# Designing a Minibinder Against a Putative Pirin Family Protein

The target is a putative Pirin family protein from Bacteria, and the sequence used may be one domain of it.

Target sequence: MKSVYHAADSRGTANHGWLKSRHTFSFGHYYDPKRMGFGTLLVINDDQVIGGQGFGTHPHRDMEIISIPLSSDLAHKDSMGNGSIIKNGDIQVMSAGTGVTHSEMNANADQIVKFLQIWIQPNKAGVTPRYQQISLADLIGKNEFGQVLSPNADDAGV

Starting binder sequence: DDDYDYFKIVDDDDTLFLKFIYDVDTGLITLRIMRVDKDDPDVDVDDVKDGIIAEVKADGDAEIIV

In silico complex, binder last:
């Protein structure tokens, strides 16, 4: 398999003041025809959000949405009735399916939150929306791969 | 059978390697994560990168290898 290296400083950049984002694949106003995704993996954004700010309530449909805080914490609320703090060291997944709305806010007023946002296109449209969150410490150890996201419900992880 | 990795920083001394496995027949993604202490003498980080599409160090930005 031929590999292509994507240096961090070669990624698309968006700066909205309260949000600084680096785009691994084409996203928003960033377009590179050679970086459209990897199979059904469509988005890997490395985001930084200033304290007290975030993404207000917005809709998703037919998308698997994963958030992994790398420093500080995220606050999540959605139309399914979930409200949670996604802490550094957690992985969160939300299946939008037939449709959800959610907000993703910096949980702390005085710190920048840094997190990965990952979008995966589902292979089936119209699934029932779901939300899951788990500590990575429960799934992975050192120096070996642990499974954290699987399409098979019998597998470990979310 | 295509492998695809990406990482997450857990603390100052750790590196996370993420492996996205894309099944071309089903269109489904599996994600696996490995945590590596960057100072661990039993692990050669460069050898781990040979199947890895992305790595970011504890204080650095993500790098994607596809």
């Amino acid at each position: 398999m031929k590999s292509v290296y994507h240096a961090a400083d070669s990624r698309g950049t968006a700066n909205h003041g309260w949000l600084k984002s680096r785009h691994t694949f084409s996203f928003g106003h960033y377009y590179d025809p050679k970086r459209m995704g990897f199979g059904t993996l469509l988005v890997i954004n490395d985001d930084q959000v200033i304290g007290g700010q975030g993404f207000g309530t917005h809709p998703h449909r037919d998308m698997e949405i994963i958030s992994i805080p790398l420093s500080s914490d995220l606050a999540h609320k959605d139309s399914m009735g979930n409200g949670s703090i996604i802490k550094n060291g957690d992985i969160q997944v939300m299946s939008a399916g037939t449709g959800v709305t959610h907000s993703e806010m910096n949980a702390n007023a005085d710190q920048i939150v840094k997190f990965l946002q990952i979008w995966i296109q589902p292979n089936k449209a119209g699934v029932t929306p779901r939300y899951q969150q788990i500590s990575l410490a429960d799934l992975i150890g050192k120096n070996e791969f642990g499974q954290v996201l699987s399409p098979n419900a019998d597998d470990a992880g979310v | 059978d295509d492998d695809y990795d990406y990482f997450k920083i857990v603390d100052d001394d750790d590196t996370l390697f993420l492996k996205f496995i894309y099944d071309v027949d089903t269109g489904l993604i599996t994600l696996r994560i490995m945590r590596v202490d960057k100072d661990d003498p039993d692990v050669d980080v460069d050898d781990v990168k040979d199947g890895i599409i992305a790595e970011v160090k504890a204080d650095g930005d993500a790098e994607i290898i596809v």

All the structures and binding effects described here were predicted by computation; nothing was measured in a laboratory.

## The four strands of the binder

The opening candidate combined Y4D, L18I, I33F and I65M, with one edit in each of the binder's strands. According to the prediction, this set made the binder worse at holding the target than the starting design, which was the reference. In the reference, binder Ile33 lay against target Ile140 and Val148 and paired through its backbone with Gly146, while Ile65 rested on target Tyr5. Tyr4 and Leu18 only grazed target Phe38 and Ile68. The candidate's complex was too uncertain for its new contacts to be read. Putting a charged Asp near Phe38 in place of an aromatic Tyr may have hurt, but the four edits were never separated. The reference stayed as it was.

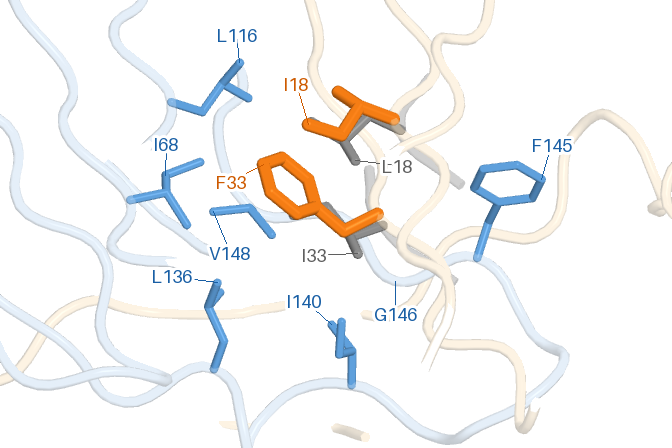
I33F and L18I in the binder, with the old side chains in gray, the new ones in orange and target residues including Ile140, Phe145 and Val148 in blue. These views use one predicted model apiece and draw its polar contacts as dashes; some don't hold up in repeat predictions, and the text doesn't count them.

The next candidate carried M34A, on strand 3. M34A was worth a look, because it was predicted not to move binding to the target. Met34 had touched target Asn143, Glu144 and Phe145; the smaller Ala34 reached only Phe145. Elsewhere, binder Asp37 came to rest on target Lys142, while Asp2 left Met1 and Ile64 left His6 and Thr24. The new pairing of opposite charges at Lys142 may have offset some of what was lost. The edit was not carried forward.

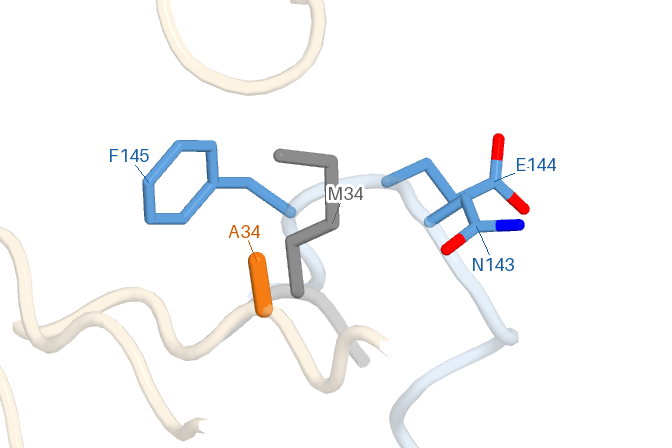
M34A in the binder, near target Asn143, Glu144 and Phe145.

## Strands 1 and 4, near the target's first residues

E63D shortened an acidic side chain on strand 4. Once E63D was introduced, the binder became neither a tighter nor a weaker binder, by the model's estimate. Glu63 had made a hydrogen bond to target Tyr5, and Asp63 held no lasting contact of its own. Binder Asp2 also came away from target Met1. The shorter side chain probably could not reach as far, yet the prediction did not register a cost. The reference was unchanged.

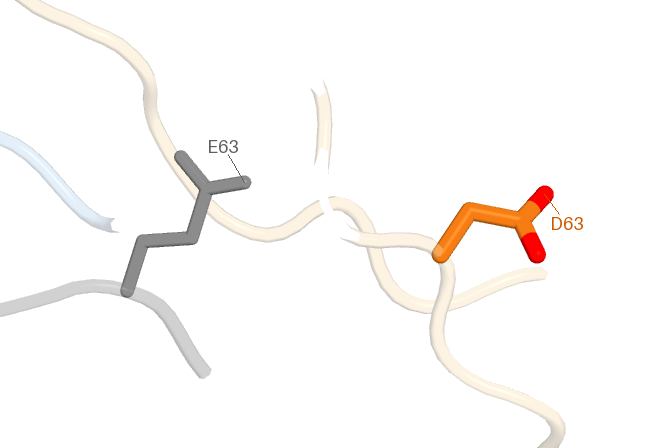
E63D, with the old binder laid onto the new pose and no target residue close enough to be drawn.

D2A replaced an acidic residue on strand 1 with a small nonpolar one. According to the prediction, D2A made the binder no better or worse at holding the target. Asp2 had rested on target Met1, a contact that Ala2 did not keep. The binder settled slightly differently, and two strand 4 residues lost contacts: Glu63 its hydrogen bond to Tyr5, and Ile64 its backbone pairing and side-chain contact with His6. A charged Asp probably gained little from nonpolar Met1, so removing it may have cost little. The starting design remained the reference.

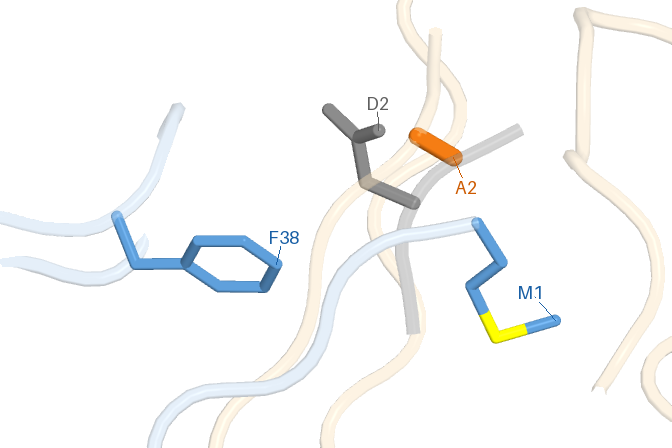
D2A in the binder, near target Met1 and Phe38.

I65Q placed a polar side chain on strand 4. I65Q was worth a look, because it was not expected to move binding to the target. Ile65 had lain against target Tyr5, and Gln65 held nothing steadily. As the binder moved, Lys57 picked up Met1, while Asp2 lost Met1, Glu63 lost Tyr5 and Ile64 lost its backbone pairing with His6. Gln is more polar than Ile and probably suited the old contact less well, but these losses did not translate into a predicted change. The reference was kept.

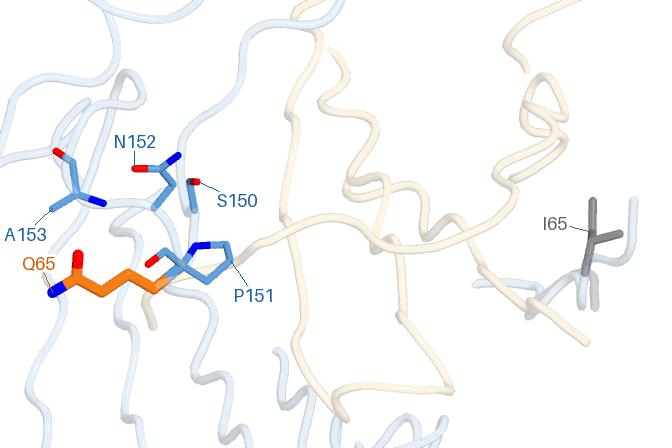
I65Q, with the old binder laid onto the new pose, near target Ser150, Pro151, Asn152 and Ala153.

I65D put a negative charge at the same position. Once I65D was introduced, the binder became neither a tighter nor a weaker binder, according to the model. The contact with target Tyr5 went again, as did those of Asp2 with Met1, Glu63 with Tyr5 and the Ile64 backbone with His6. Since neither a polar nor a charged replacement mattered, this reference probably drew little of its predicted strength from the Ile65 side chain. It stayed in place.

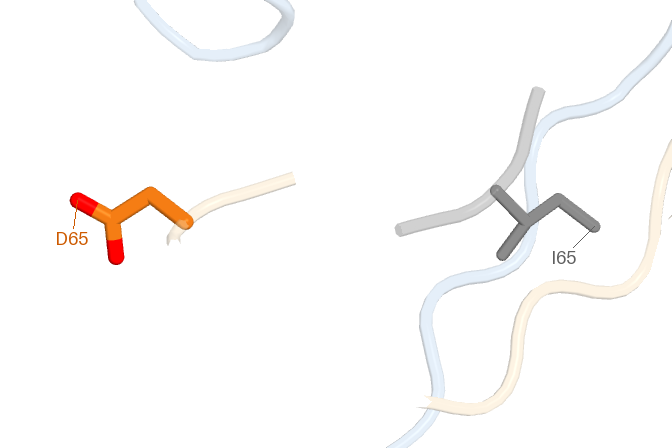
I65D, with the old binder laid onto the new pose and no target residue close enough to be drawn.

## Strand 3, along target residues 146 to 151

L31E exchanged a nonpolar strand 3 residue for an acidic one. According to the prediction, L31E made the binder worse at holding the target. In the reference, Leu31 paired through its backbone with target Val148 and Leu149, and its side chain lay against the same two residues. With Glu31 the complex could no longer be placed reliably. A negative charge facing two nonpolar side chains is a likely reason. The edit was dropped.

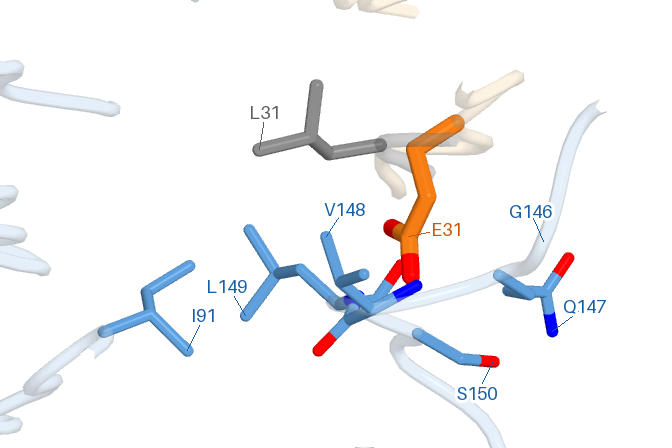
L31E, laid onto the earlier design's pose, near target Gly146, Gln147, Val148 and Leu149.

Another candidate joined L18V, L28Y, V36Y and A62V. The set was worth a look, because it was predicted to impair binding to the target. Leu28, on strand 3, had rested on target Asn123 and Pro151. The other three sat at the margins: Leu18 near Ile68, Val36 near Asn143, and Ala62 near Ala8, Arg11 and Asp46. No dependable pose emerged, so the contacts offer no explanation, and the loss cannot be assigned to any one edit. The reference did not change.

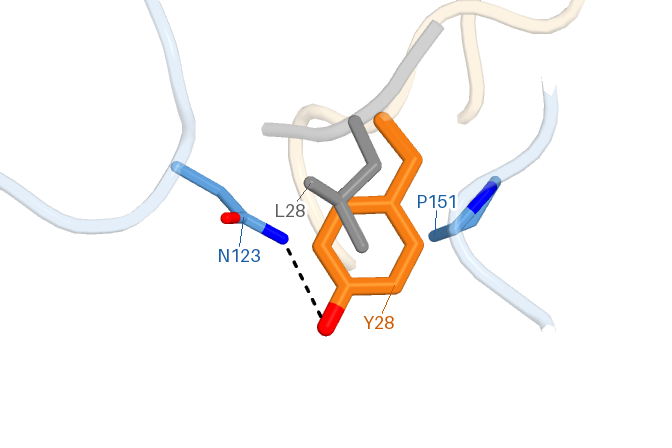
L28Y in the binder, near target Asn123 and Pro151.

T30I made a strand 3 residue bulkier and fully nonpolar. Once T30I was introduced, the binder became neither a tighter nor a weaker binder in the prediction. Thr30 had lain against target Gln147, and Ile30 did the same. Binder Phe7 gained target Phe25, but Asp2 lost Met1, Glu63 lost Tyr5, and Ile64 lost both its backbone pairing and its side-chain contact with His6. Polar Gln147 probably offered little to reward the added nonpolar surface. The starting design was still the reference.

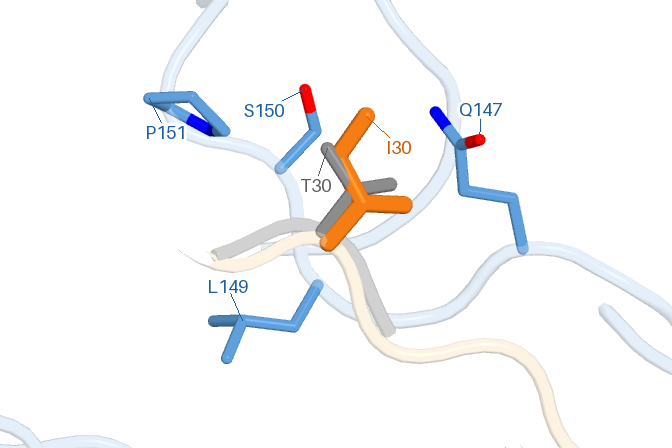
T30I in the binder, near target Gln147, Leu149, Ser150 and Pro151.

## Strand 1 and the strands it works with

The next candidate brought together D2L, D5A, D11N and E63D, covering strand 1, the loop after it and strand 4. According to the prediction, this set made the binder far better at holding the target. Leu2 lost the old contact with Met1, which Asp63 took up in place of Glu63's hydrogen bond to Tyr5. Ala5 now lay against target Phe38, where Asp5 had touched nothing, and Asn11 came just within reach of Leu70. Ile29 gained Leu41, and the backbone of Asp50 bonded to Tyr5, though Ile64 lost His6 and Thr24. Removing three negative charges from a very acidic binder may have helped. E63D alone had made no difference, nor had D2A, a different edit at position 2; D5A and D11N were not tested singly, so the credit stays shared. All four edits were carried into the new reference.

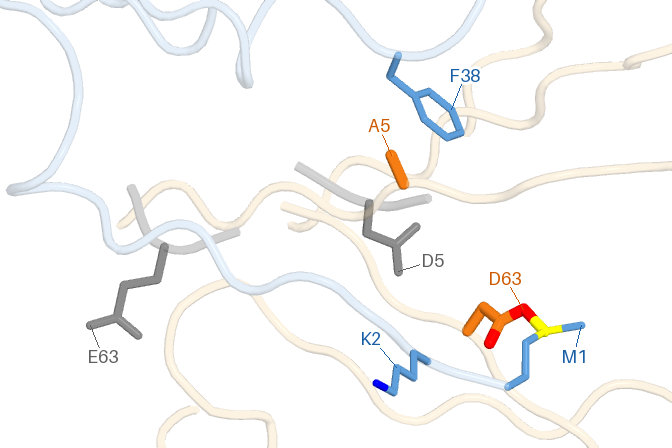
E63D and D5A, with the old binder laid onto the new pose, near target Met1, Lys2 and Phe38.

D3L replaced another strand 1 acid, this time with a nonpolar residue. D3L was worth a look, because it was predicted to impair binding to the target. In the new reference, Asp3 rested on target Phe38. Leu3 lay against target Ile140 instead, and the whole binder sat differently. The attraction of one nonpolar side chain for another may have favored this other placement. The reference kept Asp3.

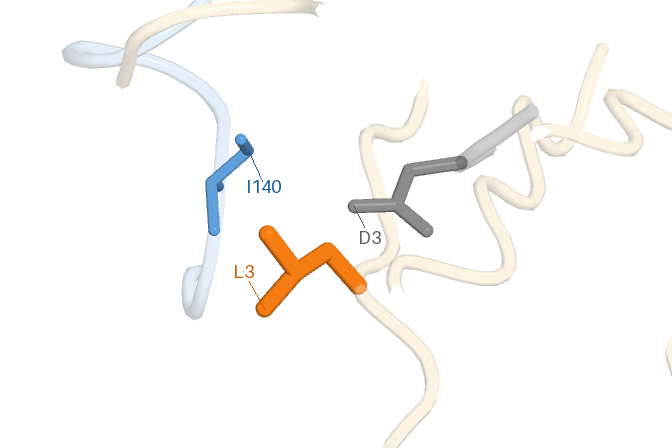
D3L, with the old binder laid onto the new pose, near target Ile140.

F17R swapped an aromatic residue on strand 2 for a positively charged one. Once F17R was introduced, the binder became a much weaker binder, by prediction. Both Phe17 and Arg17 touched target Phe145, so the contact survived in name. Around it, however, Tyr22 lost Thr40, the Thr26 backbone lost its hydrogen bond to Asn123, and Leu31 lost Leu149. Binder Arg35 moved onto Leu136 and Ala137, close to the like charge of Lys142. Arg probably made a poorer partner for aromatic Phe145 than Phe did. The edit was not kept.

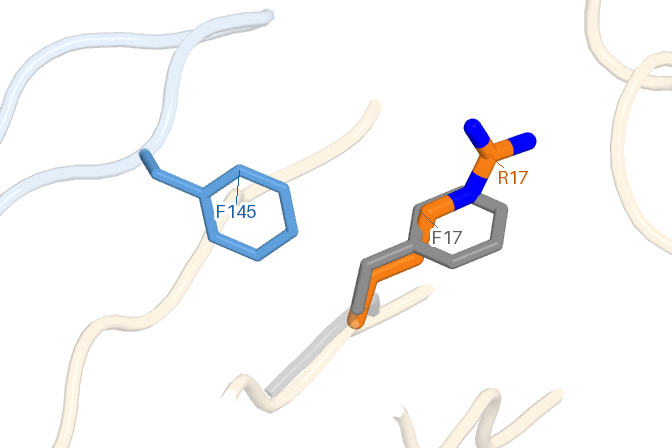
F17R in the binder, near target Phe145.

A further candidate combined D3T, A5M, L31W and I64Q. According to the prediction, the set made the binder worse at holding the target. Asp3 and Ala5 had both rested on Phe38, and neither replacement held it. Trp31 lost Leu31's backbone pairing and side-chain contacts with Val148 and Leu149. Position 64 was marginal throughout, moving from the edge of Ser3 to the edge of Tyr5. Tyr22 also lost Thr40, as did the Gly27 backbone, and the Thr26 backbone lost Asn123. The much larger Trp may have fitted badly at position 31, but the edits were not separated. The reference stood.

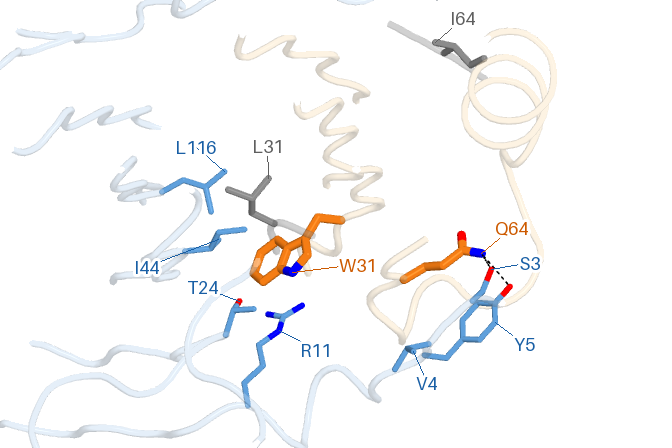
L31W and I64Q, with the old binder laid onto the new pose, near target residues including Ser3, Tyr5, Thr24 and Ile44.

Y6I, F7R, F17Y and G27H were then tried together, across strands 1 to 3. The set was worth a look, because it was expected to impair binding to the target. Tyr6 had lain against target Phe145, which Ile6 only skimmed. Phe7 had rested on Thr24 and Ile44; Arg7 formed a salt bridge with Asp46 but also sat close to the like charge of Arg11. Tyr17 kept Phe145, and the backbone of His27 kept its hydrogen bond to Thr40. Elsewhere, Asp14 gained a salt bridge with Lys142, and Arg32 exchanged its bond to Gln147 for one to the backbone of Phe145. Ile29 lost Leu41 and Asp40 lost Asn143. Placing a charge where Phe7 had met nonpolar Ile44 may have contributed, but no single edit can be blamed. None was retained.

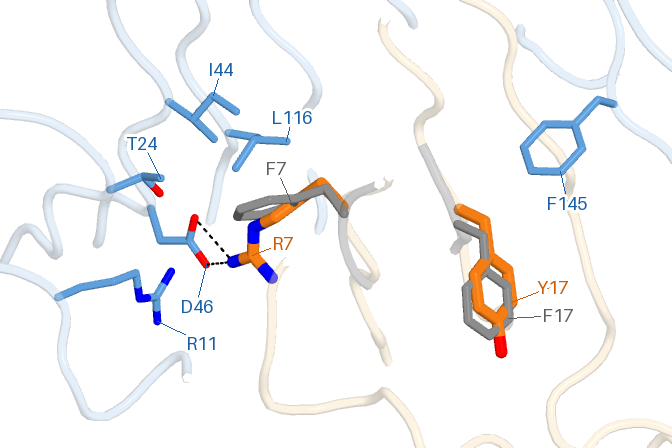
F7R and F17Y in the binder, near target Arg11, Ile44, Asp46 and Phe145.

## The helix and its neighboring strands

E55R reversed a charge on the binder's helix. Once E55R was introduced, the binder became a tighter binder, according to the prediction. Neither Glu55 nor Arg55 held the target directly. With the small shift in pose, the Val10 backbone and Asn11 each gained a hydrogen bond to target Lys114, while the Asp50 backbone lost Tyr5. Easing the binder's heavy negative charge may have helped, though position 55's own contacts do not explain the gain. E55R joined the reference.

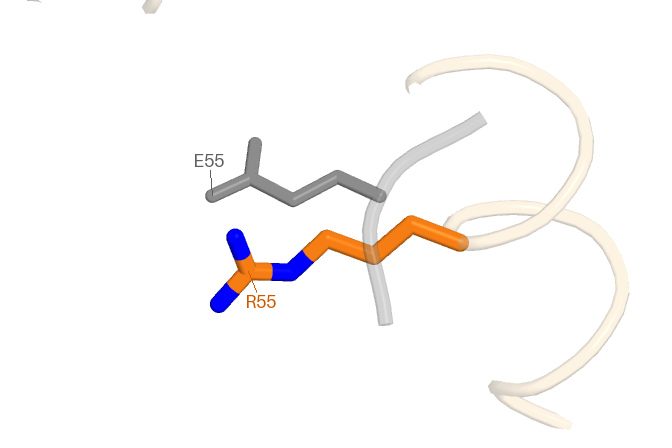
E55R, with the old binder laid onto the new pose and no target residue close enough to be drawn.

V56Y enlarged the next helix residue. According to the prediction, V56Y made the binder worse at holding the target. Val56 had sat at the edge of target Ser3 and Tyr5, while Tyr56 formed a backbone hydrogen bond to Ser3. That gain does not explain the poorer result; the bulk of Tyr may have been unwelcome. The reference retained Val56.

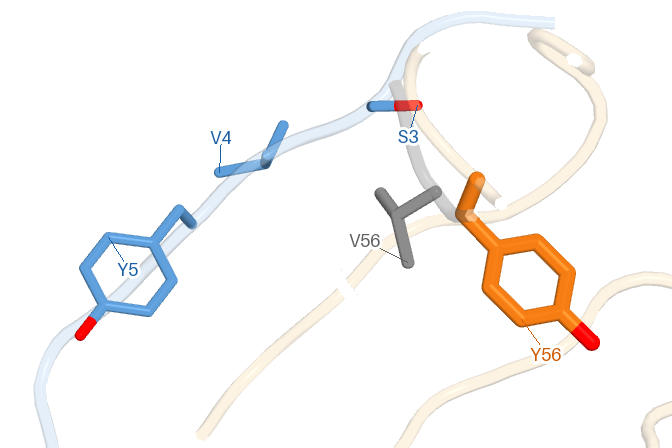
V56Y in the binder, near target Ser3, Val4 and Tyr5.

A62Y placed a large aromatic residue on strand 4. A62Y was worth a look, because it was predicted to impair binding to the target. Neither Ala62 nor Tyr62 held the target steadily. The Asp50 backbone regained Tyr5, and Ile52 paired with and lay against His6, but Asn11 lost its hydrogen bond to Lys114. The contacts, mostly gains, do not account for the outcome, though the added size may have been a burden. Ala62 stayed.

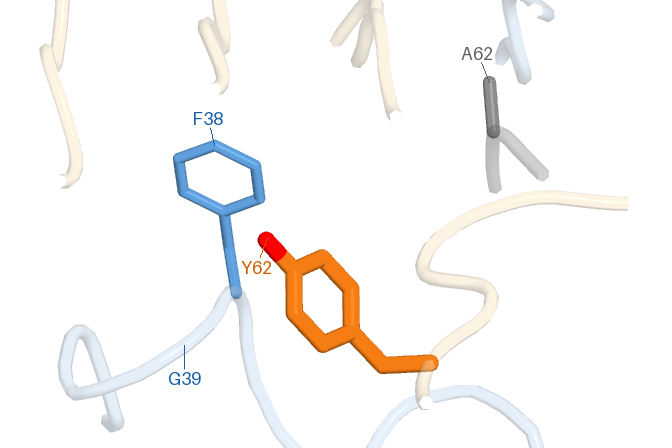
A62Y, with the old binder laid onto the new pose, near target Phe38 and Gly39.

R32F exchanged a charged strand 3 residue for an aromatic one. Once R32F was introduced, the binder became a tighter binder, in the model's estimate. Arg32 had lain against target Phe145, Gly146 and Gln147, with a hydrogen bond to Gln147. Phe32 gave up that bond but kept all three neighbors. Lys8 gained contact with Tyr5 and backbone pairing with His6, and Thr30 gained Ser150. An aromatic side chain probably suited Phe145 better than a charged one. The edit was carried forward.

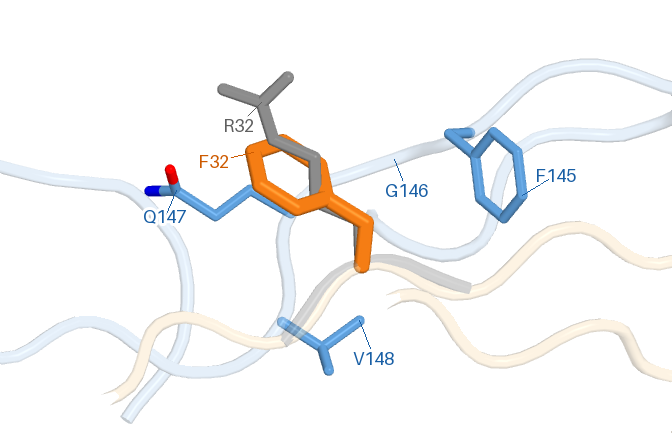
R32F in the binder, near target Phe145, Gly146, Gln147 and Val148.

This candidate was the overall best, predicted to bind far better than the starting design. It carried D2L, D5A, D11N, E55R, R32F and E63D.

Final binder sequence: DLDYAYFKIVNDDDTLFLKFIYDVDTGLITLFIMRVDKDDPDVDVDDVKDGIIARVKADGDADIIV

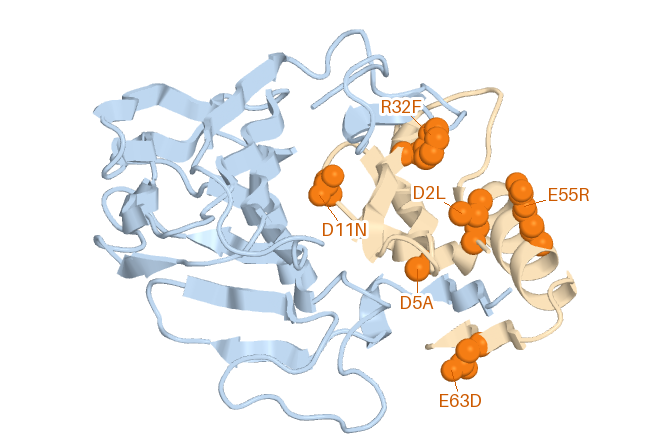
The whole final complex, with the target in pale blue, the binder in pale orange and the side chains that differ from the start as orange spheres.

## What this target wants from a binder

The predictions favor a nonpolar strand 3 against the target's 145 to 149 stretch. Leu31 is best left alone: Glu there was predicted to weaken binding, and Trp appeared in a set that also lost ground. Phe is favored at position 32, beside target Phe145. Ile33 fits between Ile140 and Val148 in the final model, though its one replacement, Phe, was tested only in company.

Phe145 also calls for an aromatic residue at binder position 17. Arg there brought a large predicted loss, while Tyr remains unjudged because it came with other edits. Phe7, which meets several nonpolar target residues in the final model, looks worth keeping, with the same caution about its grouped test.

On strand 1, the predictions favor Asp3, whose side chain bonds to the backbone of target Lys2 in the final model; Leu was predicted to be worse. Ala5 against Phe38 and Asn11 bonded to Lys114 both look suitable, but their separate worth is unknown. Small residues are favored at 56 and 62, where Tyr was predicted to cost binding.

Some positions seemed forgiving in the starting design: D2A, T30I, M34A, E63D and both polar edits at 65 left the prediction about where it was. That tolerance may not carry over to the final design, where Ile65 touches Val4 and His6 and pairs with Tyr5 and Ala7.

The things to avoid are charge at positions 17 and 31, extra bulk at 56 and 62, and perhaps too much negative charge overall. The last point is an inference from improvements that removed acids, and it is no license to remove every one, as Asp3 shows.